User: The target is cell division protein DivIVA from Brevibacillus.

Target sequence: MSKKYFTPEEANELLPYVRAELSFMQEAKRTFYKLYQQREEVKKLLPVDESELFAVECRLEFMELEAKARITRLLEKGVQVKDVDIGLFDFPAMINGEEVLLCWREGESEITHYHGLHEGFQGRKKLE

Starting nanobody, numbered sequentially: QVQLVESGGGLVQAGGSLRLSCTASGRSLSNYNLAWFRQAPGKERDRVSAISPIFGIKWYHDSVKGRFTISRDNAKNTVYLQMNSLKPEDTAVYYCAASFFFFSDSPDDDYYWGQGTQVTVSS

Predicted starting complex, target first:
Amino acid sequence: MSKKYFTPEEANELLPYVRAELSFMQEAKRTFYKLYQQREEVKKLLPVDESELFAVECRLEFMELEAKARITRLLEKGVQVKDVDIGLFDFPAMINGEEVLLCWREGESEITHYHGLHEGFQGRKKLE
Amino acid sequence: QVQLVESGGGLVQAGGSLRLSCTASGRSLSNYNLAWFRQAPGKERDRVSAISPIFGIKWYHDSVKGRFTISRDNAKNTVYLQMNSLKPEDTAVYYCAASFFFFSDSPDDDYYWGQGTQVTVSS
């Protein structure tokens, strides 16, 4: 699959989709955490409720498989998921012949920054 | 075949810190639950910490909460255990483990296991 480079306009057009996936992933992670704690509590029972344990483990496995599928679909669109907790996403781009990453963080109305491949969020610069 | 190799064990004074590493070869660990177990002399091998593959949800045994941190770096095919504020009671052989399914509290021959690394905490 060839590498996708975004213009700022193309990346901004994807932001509604990226925001929806981020919201899903953040909610799913909270639910997964609760179920994981429930699994640990079920395992402490004597005797263990094997039916409940099986149901919780099946749900946990399904949730991780679904999350992986969604992350894969983002990657297939060329979007790099950097941090789900703070909502950090990168979009490969070319600026002045140099490969860079357009950078979006949850809460920003549009993409306004970029950074080099090895610089990360702290090193980002404004688009002009 | 997955081979797991631990490193970073050693002798440390109480209150000190160590960082254990476990690197896999043969397969990517990115879809595996990863864990650290430990076995003190004369005791059973117990689960210390675990991390889930996609959501990265971390679990800690009550005896290590607040002192130990598990993390994974899928690009390096490596799982870490940062151990701070070490106590003599933490003295054990530490094993990393990988499983496609969730870990029980007890060891299981179906998990992939490293050979272990000794951690000794002197008073």

Advisor: All structures and binding outcomes here are computed predictions, not measurements.

User: The first round changes binder Ile54 to Val, Ile57 to Thr and Phe101 to Ile. On the target, Ile54 touches Glu64, Ala67 and Lys68; Ile57 touches Lys29, Phe32, Tyr33 and Tyr36; Phe101 grazes Glu61. Does this outperform the starting reference?

Advisor: No, it is predicted to underperform badly. In a different pose, Val54 meets target Met25 and Ala67, Thr57 keeps only Phe32 and Tyr36, and Ile101 still grazes Glu61. The smaller side chains may cover the helices less well.

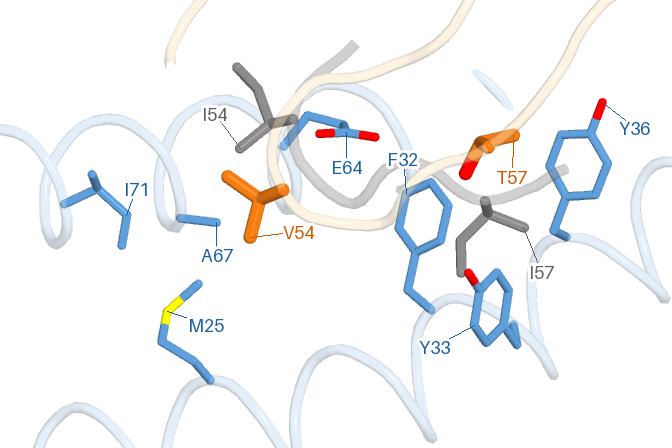
Ile54 to Val and Ile57 to Thr (old gray, new orange) near target Phe32, Tyr36 and Ala67 (blue). Here and below, any dashes link polar atoms that lie close in one sampled model; the description keeps to bonds found in a majority of the models.

User: Can I order Phe55 to Ile, Ile57 to Asp and Phe103 to Tyr without losing binding? Phe55 nestles among target Ala28, Lys29, Phe32, Met63, Glu64 and Ala67, Ile57 lies on the neighboring aromatics, and Phe103's backbone hydrogen-bonds to target Arg39.

Advisor: No, predicted binding drops sharply. No reliable pose emerges, though losing a ring and placing a charge against aromatics could both hurt.

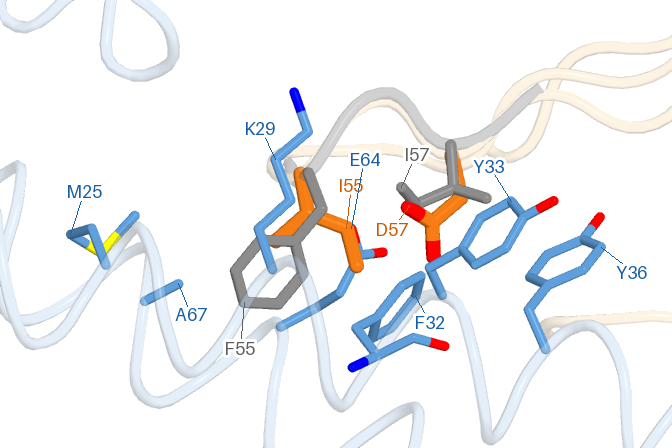
Phe55 to Ile and Ile57 to Asp, overlaid on the earlier pose near target Phe32, Tyr33 and Tyr36.

User: Is Phe55 to Leu with Ser104 to Gly deleterious? Phe55 sits between the target helices, while Ser104 skims target Arg39 and Lys43.

Advisor: Yes, severely so in the predictions, leaving no dependable pose. Leucine may not fill the ring's space, and glycine may loosen CDR3.

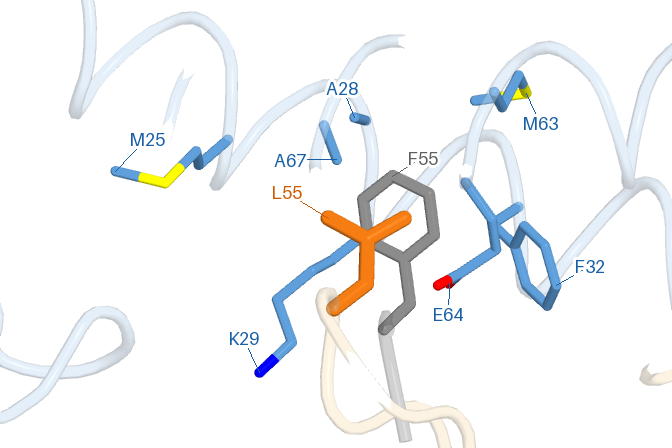
Phe55 to Leu among target Ala28, Phe32, Met63 and Ala67.

User: Binder Pro53 rests against target Glu64. Does Pro53 to Ser beat the reference?

Advisor: No, predicted performance is on par, so proline stays. Serine hydrogen-bonds to Glu64 through backbone and side chain, but binder Ser52 loses its bond there, suggesting an even trade.

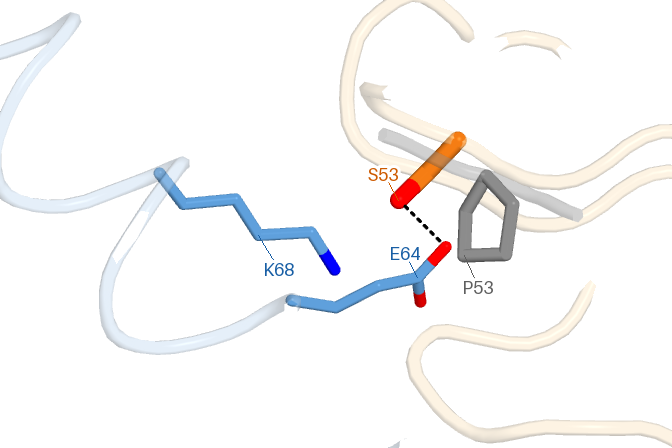
Pro53 to Ser beside target Glu64 and Lys68.

User: Can I safely order Ile54 to Lys, Phe102 to Ser and Ser104 to Glu? On the target, Ile54 adjoins Lys68, Phe102 contacts Tyr36, Arg39, Glu57 and Leu60, and Ser104 skims Arg39 and Lys43.

Advisor: No, binding is expected to fall steeply, and the pose is uncertain. Removing two hydrophobic side chains may be costly, and Lys54 could repel target Lys68.

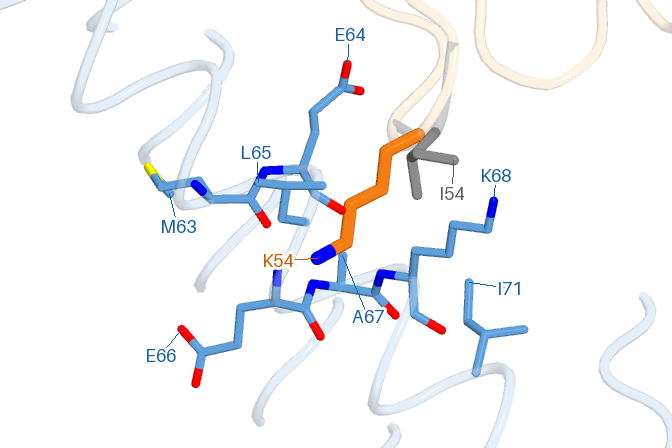
Ile54 to Lys, overlaid on the earlier pose near target Glu64, Ala67 and Lys68.

User: Is Phe102 to Trp alone harmful, in that site by target Tyr36 and Leu60?

Advisor: Yes, predicted binding is far worse. No convincing pose remains, perhaps because the larger ring does not fit.

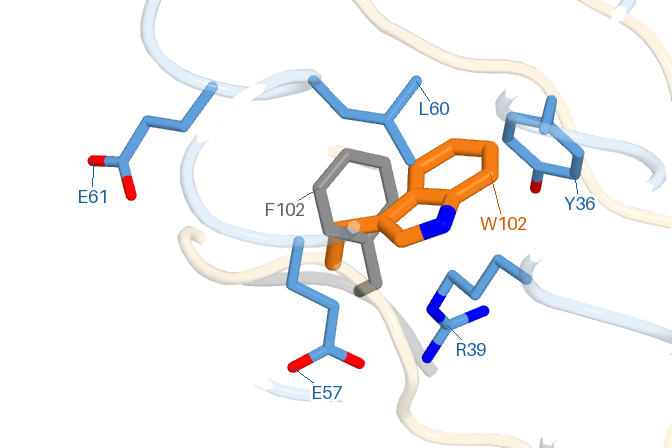
Phe102 to Trp, overlaid on the earlier pose near target Tyr36, Arg39 and Leu60.

User: In CDR1, Asn31 touches and hydrogen-bonds to target Lys68. Does Asn31 to Tyr outperform the reference?

Advisor: Yes, it is predicted to, and it becomes the reference. Tyrosine holds Lys68 through a backbone bond, lies against target Lys68 and Ile71, and hydrogen-bonds to Thr72. Its longer reach and polar tip probably suit this stretch of helix.

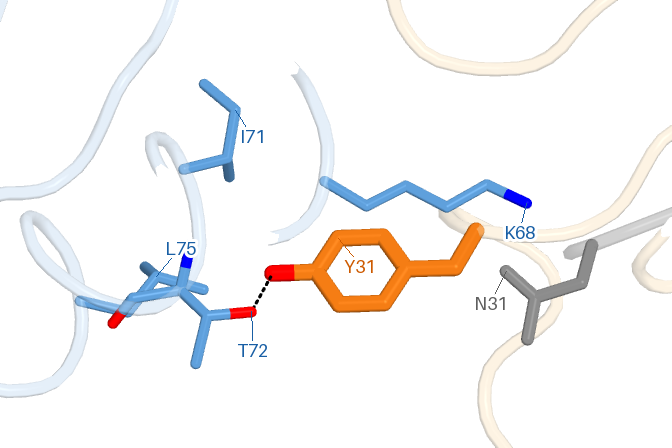
Asn31 to Tyr beside target Lys68, Ile71 and Thr72.

User: Can I order Tyr31 to Asp with Trp59 to Arg without worry? Tyr31 has those contacts, and Trp59 leans on target Tyr36 and Glu40, hydrogen-bonding to the latter.

Advisor: No, modelled binding drops. The pose shifts, Asp31 keeps target Lys68 but misses Ile71 and Thr72, and Arg59 approaches target Arg39. Lost ring contacts and charge repulsion may both contribute.

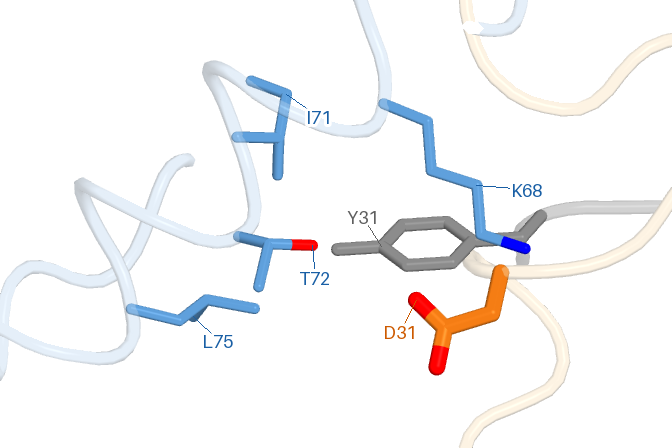
Tyr31 to Asp beside target Lys68, Ile71 and Thr72.

User: In CDR3, Phe100 contacts target Leu65 and Lys68, with a backbone bond to the lysine. Is Phe100 to Asp deleterious?

Advisor: Yes, it is predicted to be. Aspartate only brushes Lys68, suggesting that nonpolar contact matters more here than an opposite charge.

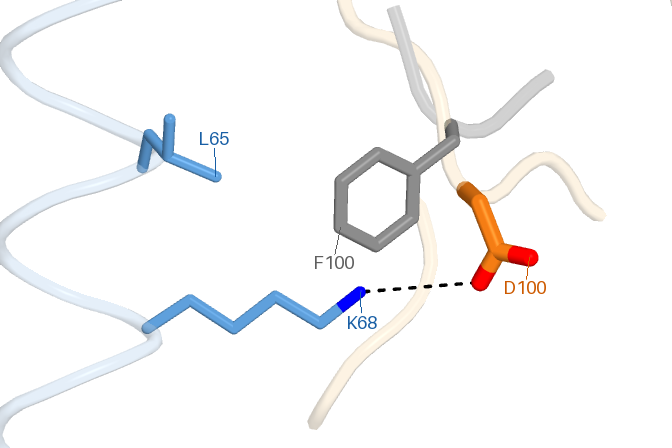
Phe100 to Asp near target Leu65 and Lys68.

User: Does Ile57 to Tyr with Phe100 to Trp beat the reference? Ile57 now touches target Phe32, Tyr33 and Tyr36, and Phe100 touches Leu65 and Lys68.

Advisor: Yes, computed binding improves, and both carry forward. Tyr57 meets the same aromatics, Trp100 retains target Lys68, and the backbones of binder Phe55 and Gly56 gain bonds to target Tyr33. Contact between rings may help, though neither substitution is tested alone.

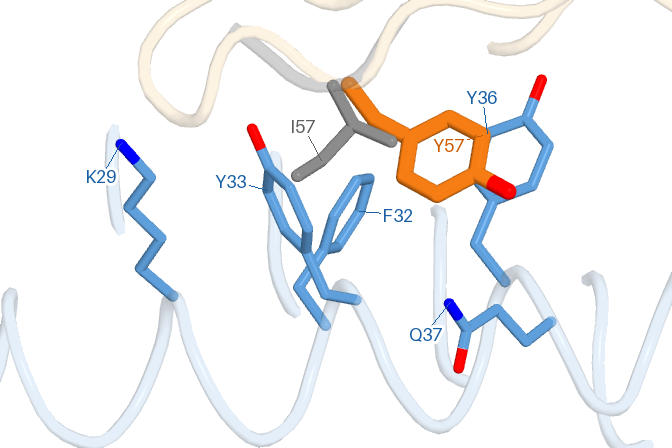
Ile57 to Tyr against target Phe32, Tyr33 and Tyr36.

User: Can I order Ser52 to Lys with Phe55 to Glu and keep binding? Both touch target Phe32, and Phe55 also reaches Ala28, Lys29, Met63 and Ala67.

Advisor: No, a large loss is predicted, with no trustworthy pose. This mostly nonpolar patch probably tolerates buried charges poorly.

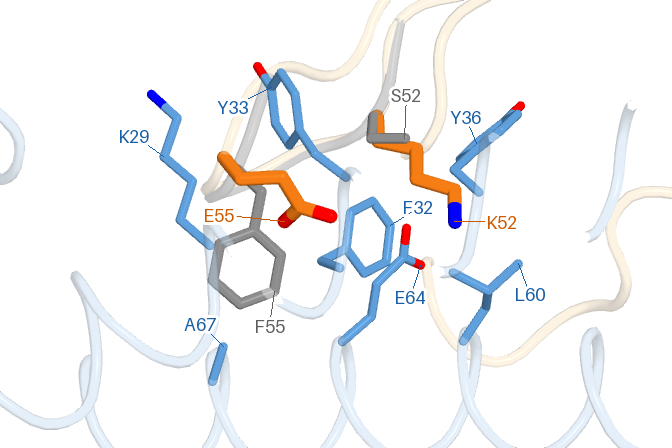
Ser52 to Lys and Phe55 to Glu, overlaid on the earlier pose near target Phe32, Glu64 and Ala67.

User: Is Phe102 to Val deleterious? The ring still contacts target Tyr36, Arg39, Glu57 and Leu60.

Advisor: Yes, strongly so by prediction. Valine sits against target Glu61 and Glu64 instead, while binder Phe103 takes over Tyr36 and Leu60. That rearrangement apparently fails to compensate.

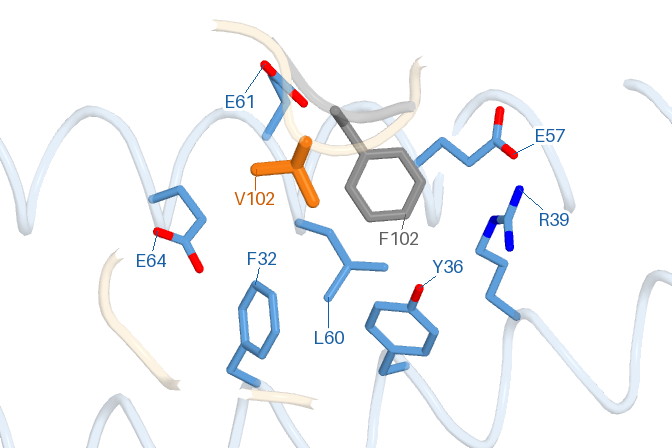
Phe102 to Val near target Tyr36, Leu60, Glu61 and Glu64.

User: Does Tyr57 to Val with Phe103 to Tyr outperform the reference? Tyr57 covers target Phe32, Tyr33 and Tyr36, while Phe103 grazes Arg39.

Advisor: No, it is predicted to do far worse. Val57 loses target Tyr33, as does the backbone of binder Phe55, and Tyr103 finds no lasting contact. Valine may be too short to span the aromatic patch.

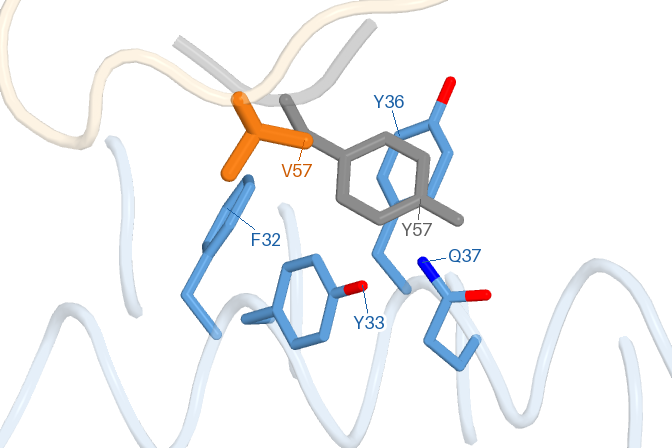
Tyr57 to Val against target Phe32, Tyr33 and Tyr36.

User: Can I safely order Ser52 to Thr, Phe101 to Ser and Phe103 to Lys? The current residues touch target Phe32, Glu61 and, faintly, Arg39, respectively.

Advisor: Yes, predicted binding holds steady, though the reference stays. Thr52 adds target Tyr36, Ser101 has no stable partner, and Lys103 only skims Arg39. The two rings seem dispensable here.

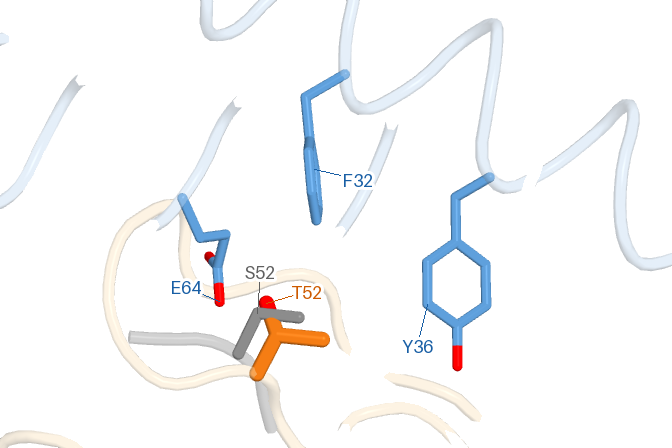
Ser52 to Thr near target Phe32, Tyr36 and Glu64.

User: Is combining Phe101 to Ser, Phe102 to Val and Phe103 to Lys deleterious? On the target, Phe101 touches Glu61, Phe102 occupies the site by Tyr36 and Leu60, and Phe103 grazes Arg39.

Advisor: No, it is predicted to be advantageous and becomes the reference. Val102 contacts target Phe32, Tyr36, Leu60, Glu61 and Glu64. Ser101 hydrogen-bonds to Glu61, while Lys103 forms a salt bridge with it, lies along target Glu57 and bonds to Arg39 through its backbone. Since valine alone fares badly, these polar neighbors probably help seat it.

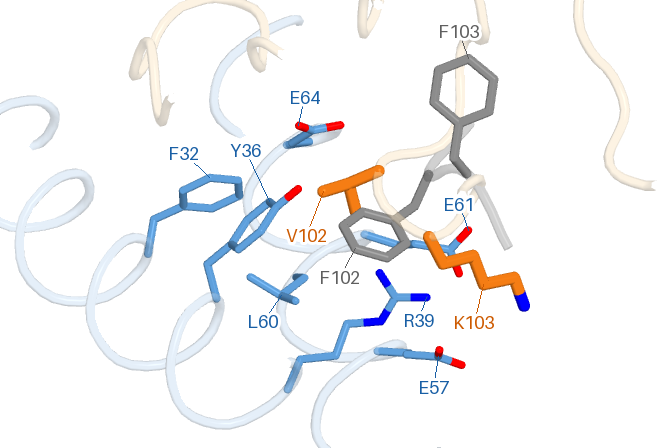
Phe102 to Val and Phe103 to Lys near target Tyr36, Glu57, Leu60 and Glu61.

User: Which design is best overall?

Advisor: This last one, with Tyr31, Tyr57, Trp100, Ser101, Val102 and Lys103. Its interface is confidently modelled, and it is predicted to bind far better than the start.

Final sequence: QVQLVESGGGLVQAGGSLRLSCTASGRSLSYYNLAWFRQAPGKERDRVSAISPIFGYKWYHDSVKGRFTISRDNAKNTVYLQMNSLKPEDTAVYYCAASWSVKSDSPDDDYYWGQGTQVTVSS

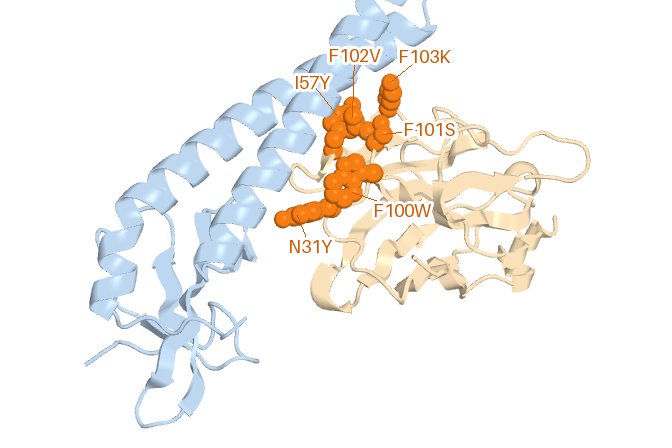
The final complex, with the target pale blue, the binder pale orange and substituted side chains as orange spheres.

User: What does this target want from a binder?

Advisor: The predictions favor hydrophobic and aromatic coverage of its helices, edged with polar contacts. In CDR2, that means Ile54 by target Ala67 and Ile71, Phe55 between the helices, Tyr57 on target Phe32, Tyr33 and Tyr36, and Trp59 by Glu40. Around target Lys68, they favor binder Tyr31 and an aromatic at 100.

Binder position 102 suits phenylalanine, or preferably valine flanked by Ser101 and Lys103, which engage target Glu61. The predictions disfavor tryptophan or valine alone at 102 and aspartate at 100. They also argue against shrinking 54, 55 or 57 and putting charges on CDR2's contact face, although that evidence comes only from combined substitutions.